# Editing a helical minibinder against a quinoa glutathione transferase

The starting design is a 63-residue minibinder that lays three helices against its target, a glutathione transferase from Chenopodium quinoa.

Target sequence: MANIVVWMEVKAHRFDPIATKLIHELLFTDFFGKEIDNAFVEENEAQLAKVLDVYKARLAMSKYLACKYFTLADLDHMPALQYLMRTKVKQLIDERPHVSAWCKDGLTRLAWEKVWALQEKRLKWLN

Starting binder: SIDDIVEKVAKILKEARENGEDPKEVKKKVQEITKDADYDTKDQIISKLVQLLFQEDYDEISS

Folding the sequences together gives this model.
Amino acid sequence: MANIVVWMEVKAHRFDPIATKLIHELLFTDFFGKEIDNAFVEENEAQLAKVLDVYKARLAMSKYLACKYFTLADLDHMPALQYLMRTKVKQLIDERPHVSAWCKDGLTRLAWEKVWALQEKRLKWLN
Amino acid sequence: SIDDIVEKVAKILKEARENGEDPKEVKKKVQEITKDADYDTKDQIISKLVQLLFQEDYDEISS
């Protein structure tokens, strides 16, 4: 219970700001006819890698972030991860096996797939 | 205003989703609406749009 709140706070304050900047720059900038700022991307990729190293350490000891079972603390990451896995940032996740397994587990869950089915056409427009 | 443009773009994307419109045509519509926006204004539009899309995803999770 307390661990769920802690990991939702980590998501909101550490993960989300970086993820949002990367999604903005890697998926949306070109869609609006604007050039990608590669230096900005590289800086935020380095910051995300540090956050993912914290996740890697936790997920080496637990299948899910907050508990031994899937919780809202894991599900809250899936919107951003669905977008990020469509970019070169996928590499940062895939090179961390426990993080990669956790990400794929969450993205294939029925609860997330229902939400994503409502939003799926969004990515066609960005590609 | 920036908020007006964000609302128009969000509406275009919602309608394109519902009607199954060609992604290339949707991109043209969005770029036409935003063609006179400078770099910083486009950046603000994108930021607000990303926030809106995430809010929609989180609202679905909560329901």

Binder helices 1 and 2 gather around the target's aromatic F31, F32 and W125. Helix 3 runs from target K34 and H24, past F28, to P79 and V115. Every structure and binding verdict here comes from computation, not from experiment.

## Trial 1: L13V+E60H

Binder L13, in helix 1, rests on target F31, and binder E60, in helix 3, on target V115 and L118. Can L13V+E60H be regarded as beneficial for engaging the target?

No, it is predicted to be detrimental, and the start remains the running best. The variant cannot be placed reliably, so its contacts are unknown. The shorter valine may fall short of the target's ring, but either edit could be responsible.

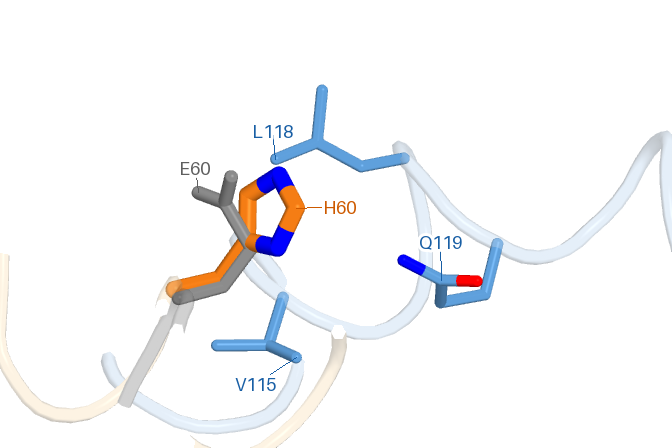
E60H is shown near target V115, L118 and Q119, with the old side chain gray, the new one orange and target residues blue. Only one of the repeated predictions is pictured each time, with dashes for its possible hydrogen bonds; some don't hold up in repeat predictions, and the text doesn't count them.

## Trial 2: I46E+L49E

In binder helix 3, I46 and L49 both lie against target F28 and F32, and I46 also meets target H24. Does binding survive I46E+L49E intact?

No, predicted binding weakens, and no dependable arrangement emerges. Glutamates pressed against phenylalanines would probably shed water without gaining a compensating charge. The pair is dropped.

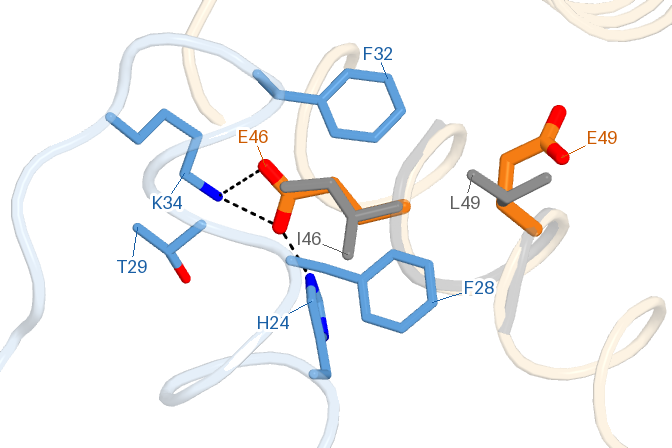
I46E+L49E is shown with target H24, F28 and F32.

## Trial 3: D43Y+I46V

Binder D43, in helix 3, hydrogen-bonds to target H24 and forms a salt bridge with target K34, though the target's like-charged E25 is close. Binder I46 covers the neighboring aromatic patch. Is D43Y+I46V worth synthesizing for tighter binding?

No, it is expected to bind worse, and its placement is uncertain. Tyrosine may be too bulky here, or valine may cover too little of the patch.

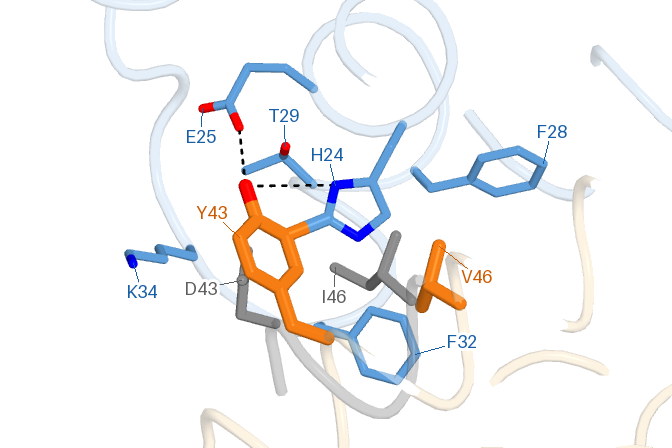
D43Y+I46V is shown with target H24, E25, F28, F32 and K34.

## Trial 4: D43W

Here binder D43, the partner of target H24 and K34, changes alone. Could D43W boost affinity?

No, it reduces modelled binding and leaves no trustworthy fit. As with tyrosine, a large, rigid ring may suit this polar site poorly.

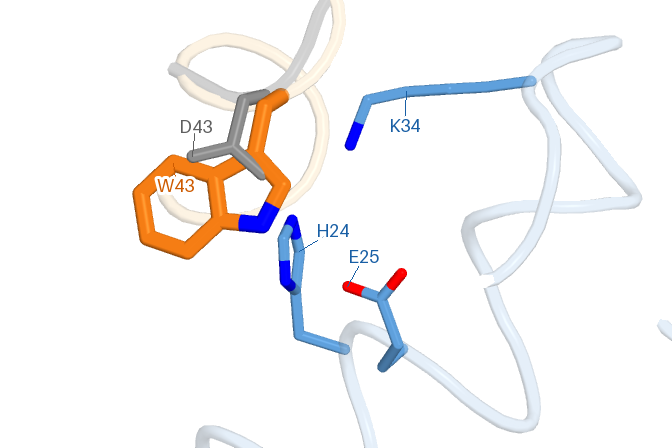
D43W, laid onto the earlier design's pose, is shown with target H24, E25 and K34.

## Trial 5: V26K+F54H

Binder V26, in helix 2, touches target W125, while binder F54, in helix 3, nestles against target I23, A80 and Y83. Does V26K+F54H benefit the interaction?

No, the prediction is unfavorable, with no settled binding mode. Both edits bring polarity into hydrophobic contacts, a plausible cost at either site.

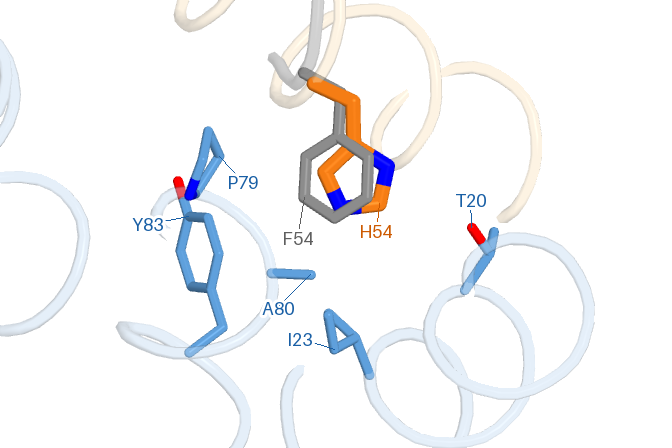
F54H, laid onto the earlier design's pose, is shown with target I23, A80 and Y83.

## Trial 6: A16L+L53R

Binder A16, in helix 1, sits against target W125, and binder L53, in helix 3, against target F28 and R122. Does binding hold up under A16L+L53R?

No, computed binding weakens, and the complex is poorly defined. Leucine might crowd the target's tryptophan, and arginine might be repelled by target R122.

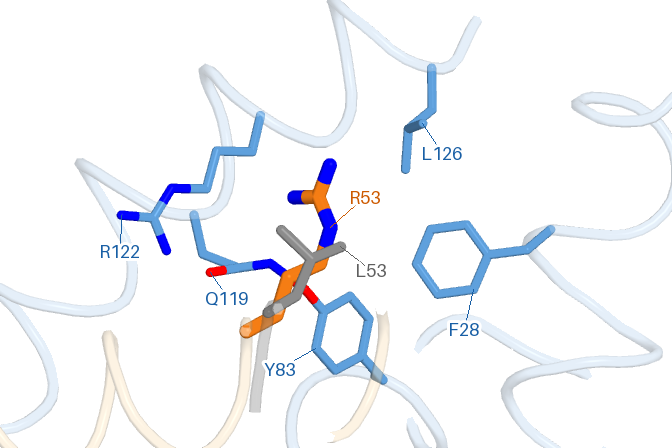
L53R is shown with target F28, Y83 and R122.

## Trial 7: V30Y+D57F

Binder V30, in helix 2, contacts target F31 and F32. Binder D57, in helix 3, touches target P79 and pairs with the charge of target R122. Is V30Y+D57F worth making?

No, it is predicted to bind worse and finds no convincing position. Tyrosine may overfill the valine's space, or the lost salt bridge may matter; this trial cannot separate them.

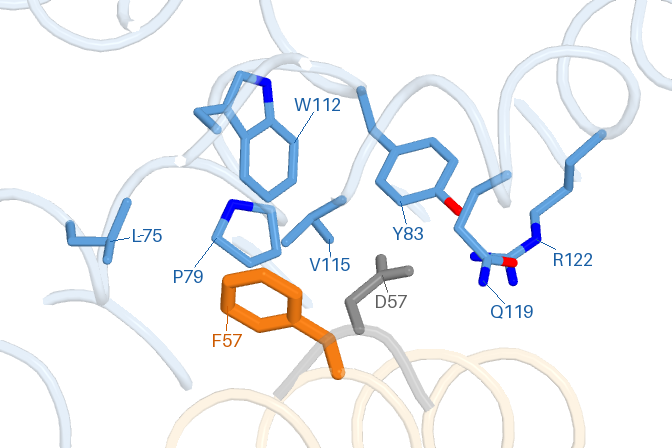
D57F, laid onto the earlier design's pose, is shown with target P79, W112 and R122.

## Trial 8: L53K

Binder L53, against target F28 and R122, now changes by itself. Could L53K strengthen binding?

No, predicted binding falls, and the docking is unreliable. With both lysine and arginine appearing in poorer variants, the likely lesson is that positive charge fits badly between an aromatic ring and an arginine.

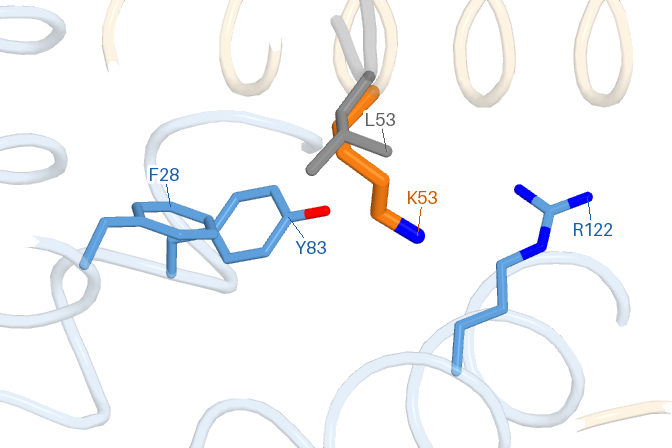
L53K is shown with target F28, Y83 and R122.

## Trial 9: V9S

Binder V9, in helix 1, leans on target F32. Can V9S be counted as beneficial?

No, it is predicted to make little difference and is not kept. Serine only grazes target F32, and binder E60 loses touch with target L118. Those contacts apparently contribute little.

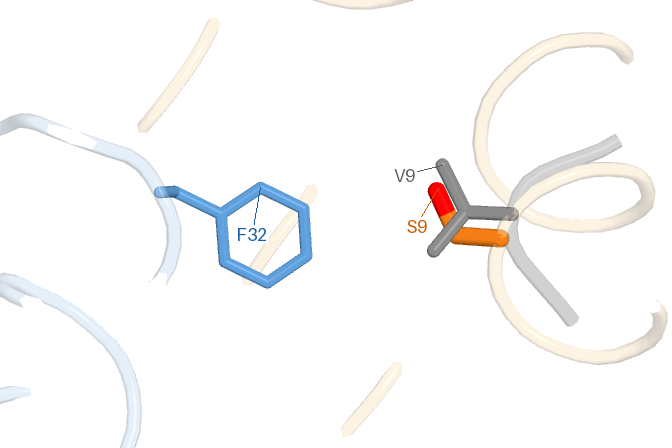
V9S is shown beside target F32.

## Trial 10: L13Q+Y58V

Binder L13 touches target F31. Binder Y58, in helix 3, lies against target K11, D76 and P79, hydrogen-bonding to that lysine and to the aspartate's backbone. Does binding come through L13Q+Y58V intact?

No, it weakens in the model, which cannot seat the binder with confidence. Valine lacks tyrosine's reach and hydroxyl, and glutamine is more polar than leucine, so either could hurt.

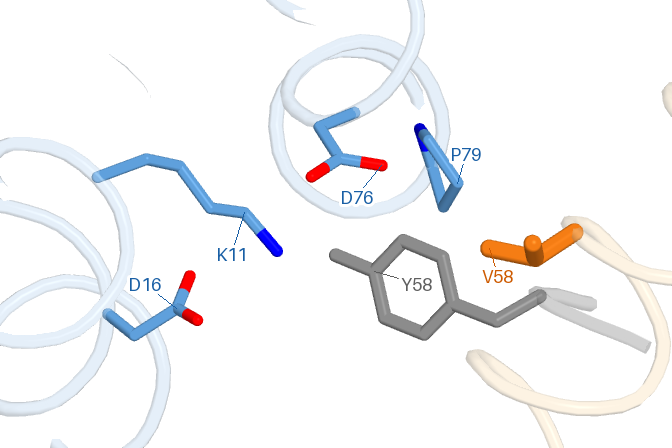
Y58V is shown with target K11, D76 and P79.

## Trial 11: K27R

Binder K27, in helix 2, forms a salt bridge with target D30 and rests on target F31. Does K27R merit synthesis?

Probably not; predicted binding looks about the same, so the start is still the running best. Arginine keeps both contacts and adds a hydrogen bond to the backbone of target D30, while binder I61 reaches target W112. Extra contacts need not bring a gain.

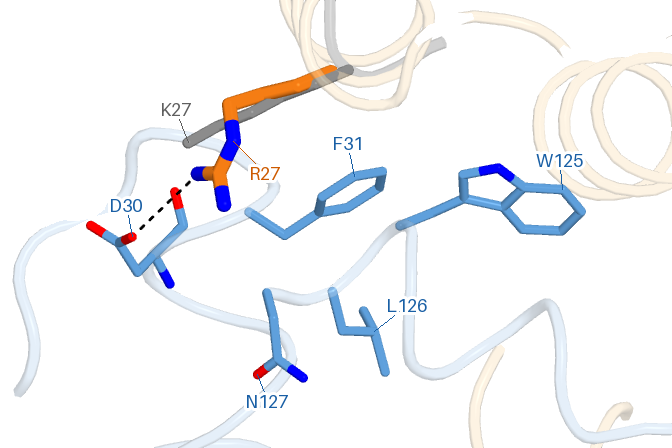
K27R is shown with target D30 and F31.

## Trial 12: A16G+F54L

Binder A16 meets target W125, and binder F54 meets target I23, A80 and Y83. Could shrinking both with A16G+F54L boost affinity?

Yes, predicted binding improves greatly, and this becomes the running best. Glycine scarcely brushes target W125, and leucine settles on target P79 and Y83. Binder V50 gains target I23, and binder L53 gains a backbone hydrogen bond with target R122, though binder K27 loses its salt bridge. Smaller residues may let the helices sit more snugly, but neither edit can be credited alone.

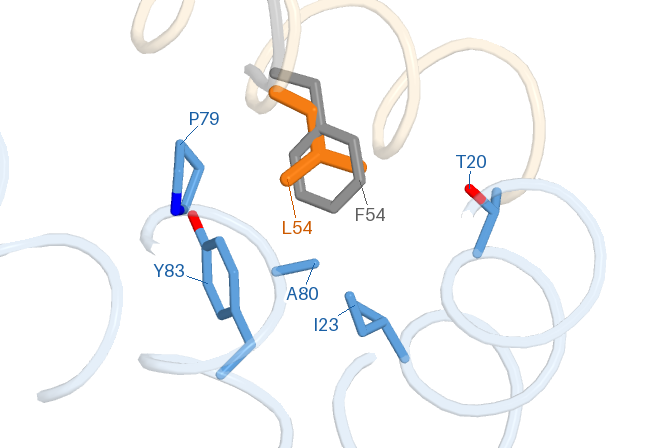
F54L is shown with target I23, P79, A80 and Y83.

## Trial 13: D43S+L49F

Binder D43 still bonds to target H24 and K34 near target E25, and binder L49 lies on target F28 and F32. Is D43S+L49F beneficial for engagement?

Yes, it is predicted to help, and both edits join the running best. Serine only touches target K34, while phenylalanine keeps both aromatic partners. Binder K27 regains its salt bridge with target D30, and binder Q31 bonds to that residue's backbone. Target F32 loses its contact with binder T34 and its hydrogen bond with binder K42. Relief of charge repulsion or fuller aromatic packing may outweigh the losses.

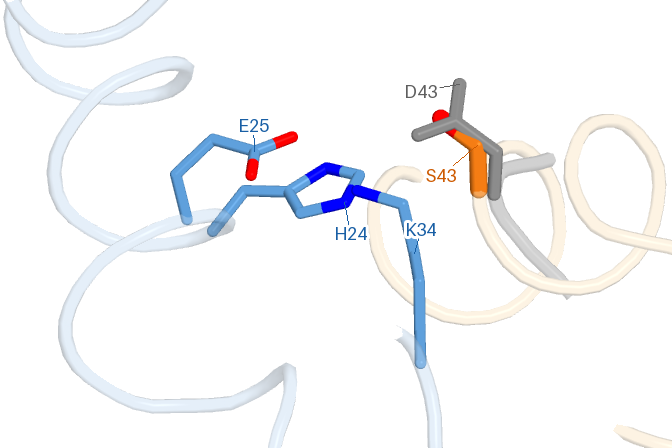
D43S is shown with target H24, E25 and K34.

## Trial 14: S43Q+D57Y

Binder S43 touches target K34. Binder D57 now contacts target P79 and W112 and retains its salt bridge with target R122. Does binding survive S43Q+D57Y?

Yes, and predicted binding improves, giving a new running best in a shifted pose. Glutamine lies along target T20, K21 and H24, hydrogen-bonding to the histidine and the lysine's backbone. Tyrosine fits among target L75, M78, A111, W112 and V115. Binder V9 moves from target F32 to F31, and binder R17 comes near the target's like-charged R122.

Filling that hydrophobic pocket may help, although glutamine could share the credit. The similar D57F fared poorly in trial 7, perhaps because of V30Y or the different background.

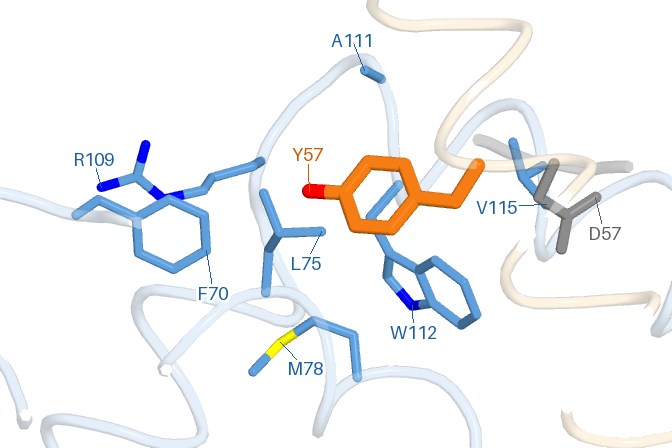
D57Y is shown with target L75, M78, A111, W112 and V115, with the old binder laid onto the new pose.

## Trial 15: T34L+Y57W

Binder T34, in helix 2, is back against target F32, and binder Y57 occupies the pocket around target M78 and W112. Is T34L+Y57W worth synthesizing?

No, it is expected to bind far worse and is discarded. No credible placement results. Tryptophan may exceed the pocket's room, or leucine may crowd target F32.

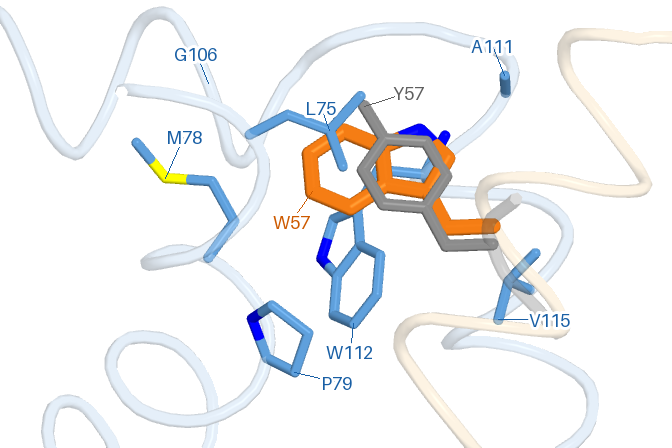
Y57W is shown with target L75, M78, W112 and V115.

## Trial 16: Y39S

Binder Y39, early in helix 3, now rests on target H24 and F40. Could Y39S raise affinity?

Yes, computed binding improves, and the edit is kept. Serine hydrogen-bonds to target K34, binder K27 gains target F31, and binder I46 gains target I23. Binder Q43 gives up target T20 and its bond to the backbone of target K21, and binder K27 loses a bond to the backbone of target L126. A small polar residue probably lets this end of the helix settle more comfortably.

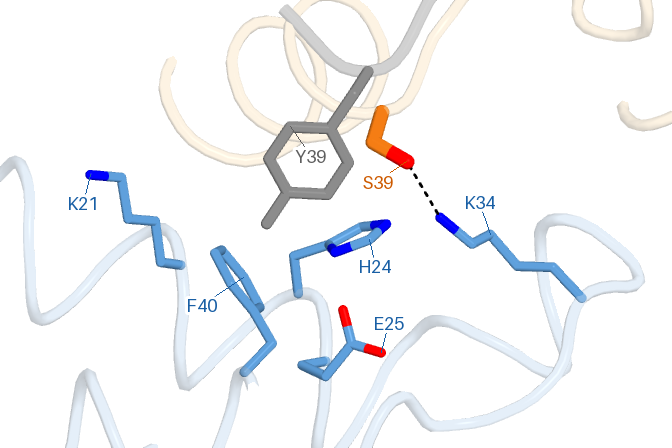
Y39S is shown with target H24, K34 and F40.

## The final design and what the target wants

The overall best carries A16G+Y39S+D43Q+L49F+F54L+D57Y. It is predicted to bind far better than the start, with a confidently modelled interface.

Final binder: SIDDIVEKVAKILKEGRENGEDPKEVKKKVQEITKDADSDTKQQIISKFVQLLLQEYYDEISS

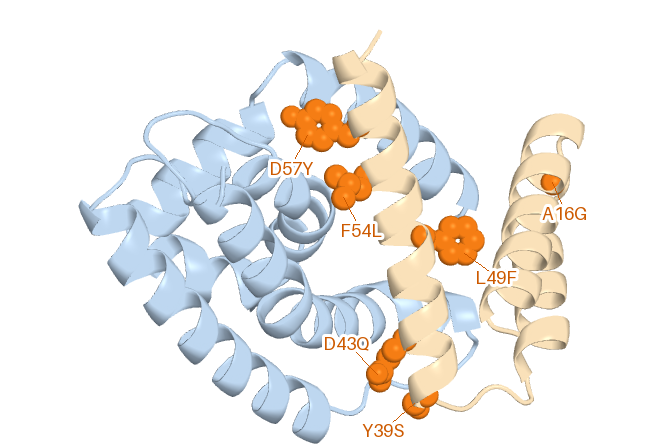
The whole final complex is shown with the target pale blue, the binder pale orange and side chains that differ from the start as orange spheres.

The predictions favor a hydrophobic face on binder helix 3: I46 against target F28 and F32, leucines at 53 and 54 around target P79, and Y57 in the pocket by target W112. Binder Y58 adds a hydrogen bond to target D76. On the other helices, binder L13, V26 and V30 supply nonpolar cover for target F31 and W125. Binder G16 and F49 arrive in favorable pairs but make no clear final contact, so their own value is uncertain.

Near target H24 and K34, the predictions favor polar, nonaromatic side chains, with serine at binder position 39 and serine or glutamine at 43. They argue against tryptophan at 43 and positive charge at 53. Less certainly, since the evidence comes from paired edits, they discourage acids at 46 and 49, polar residues at 13, 26 and 54, a short side chain at 58, and added bulk at 16, 30 and 34 or beyond tyrosine at 57.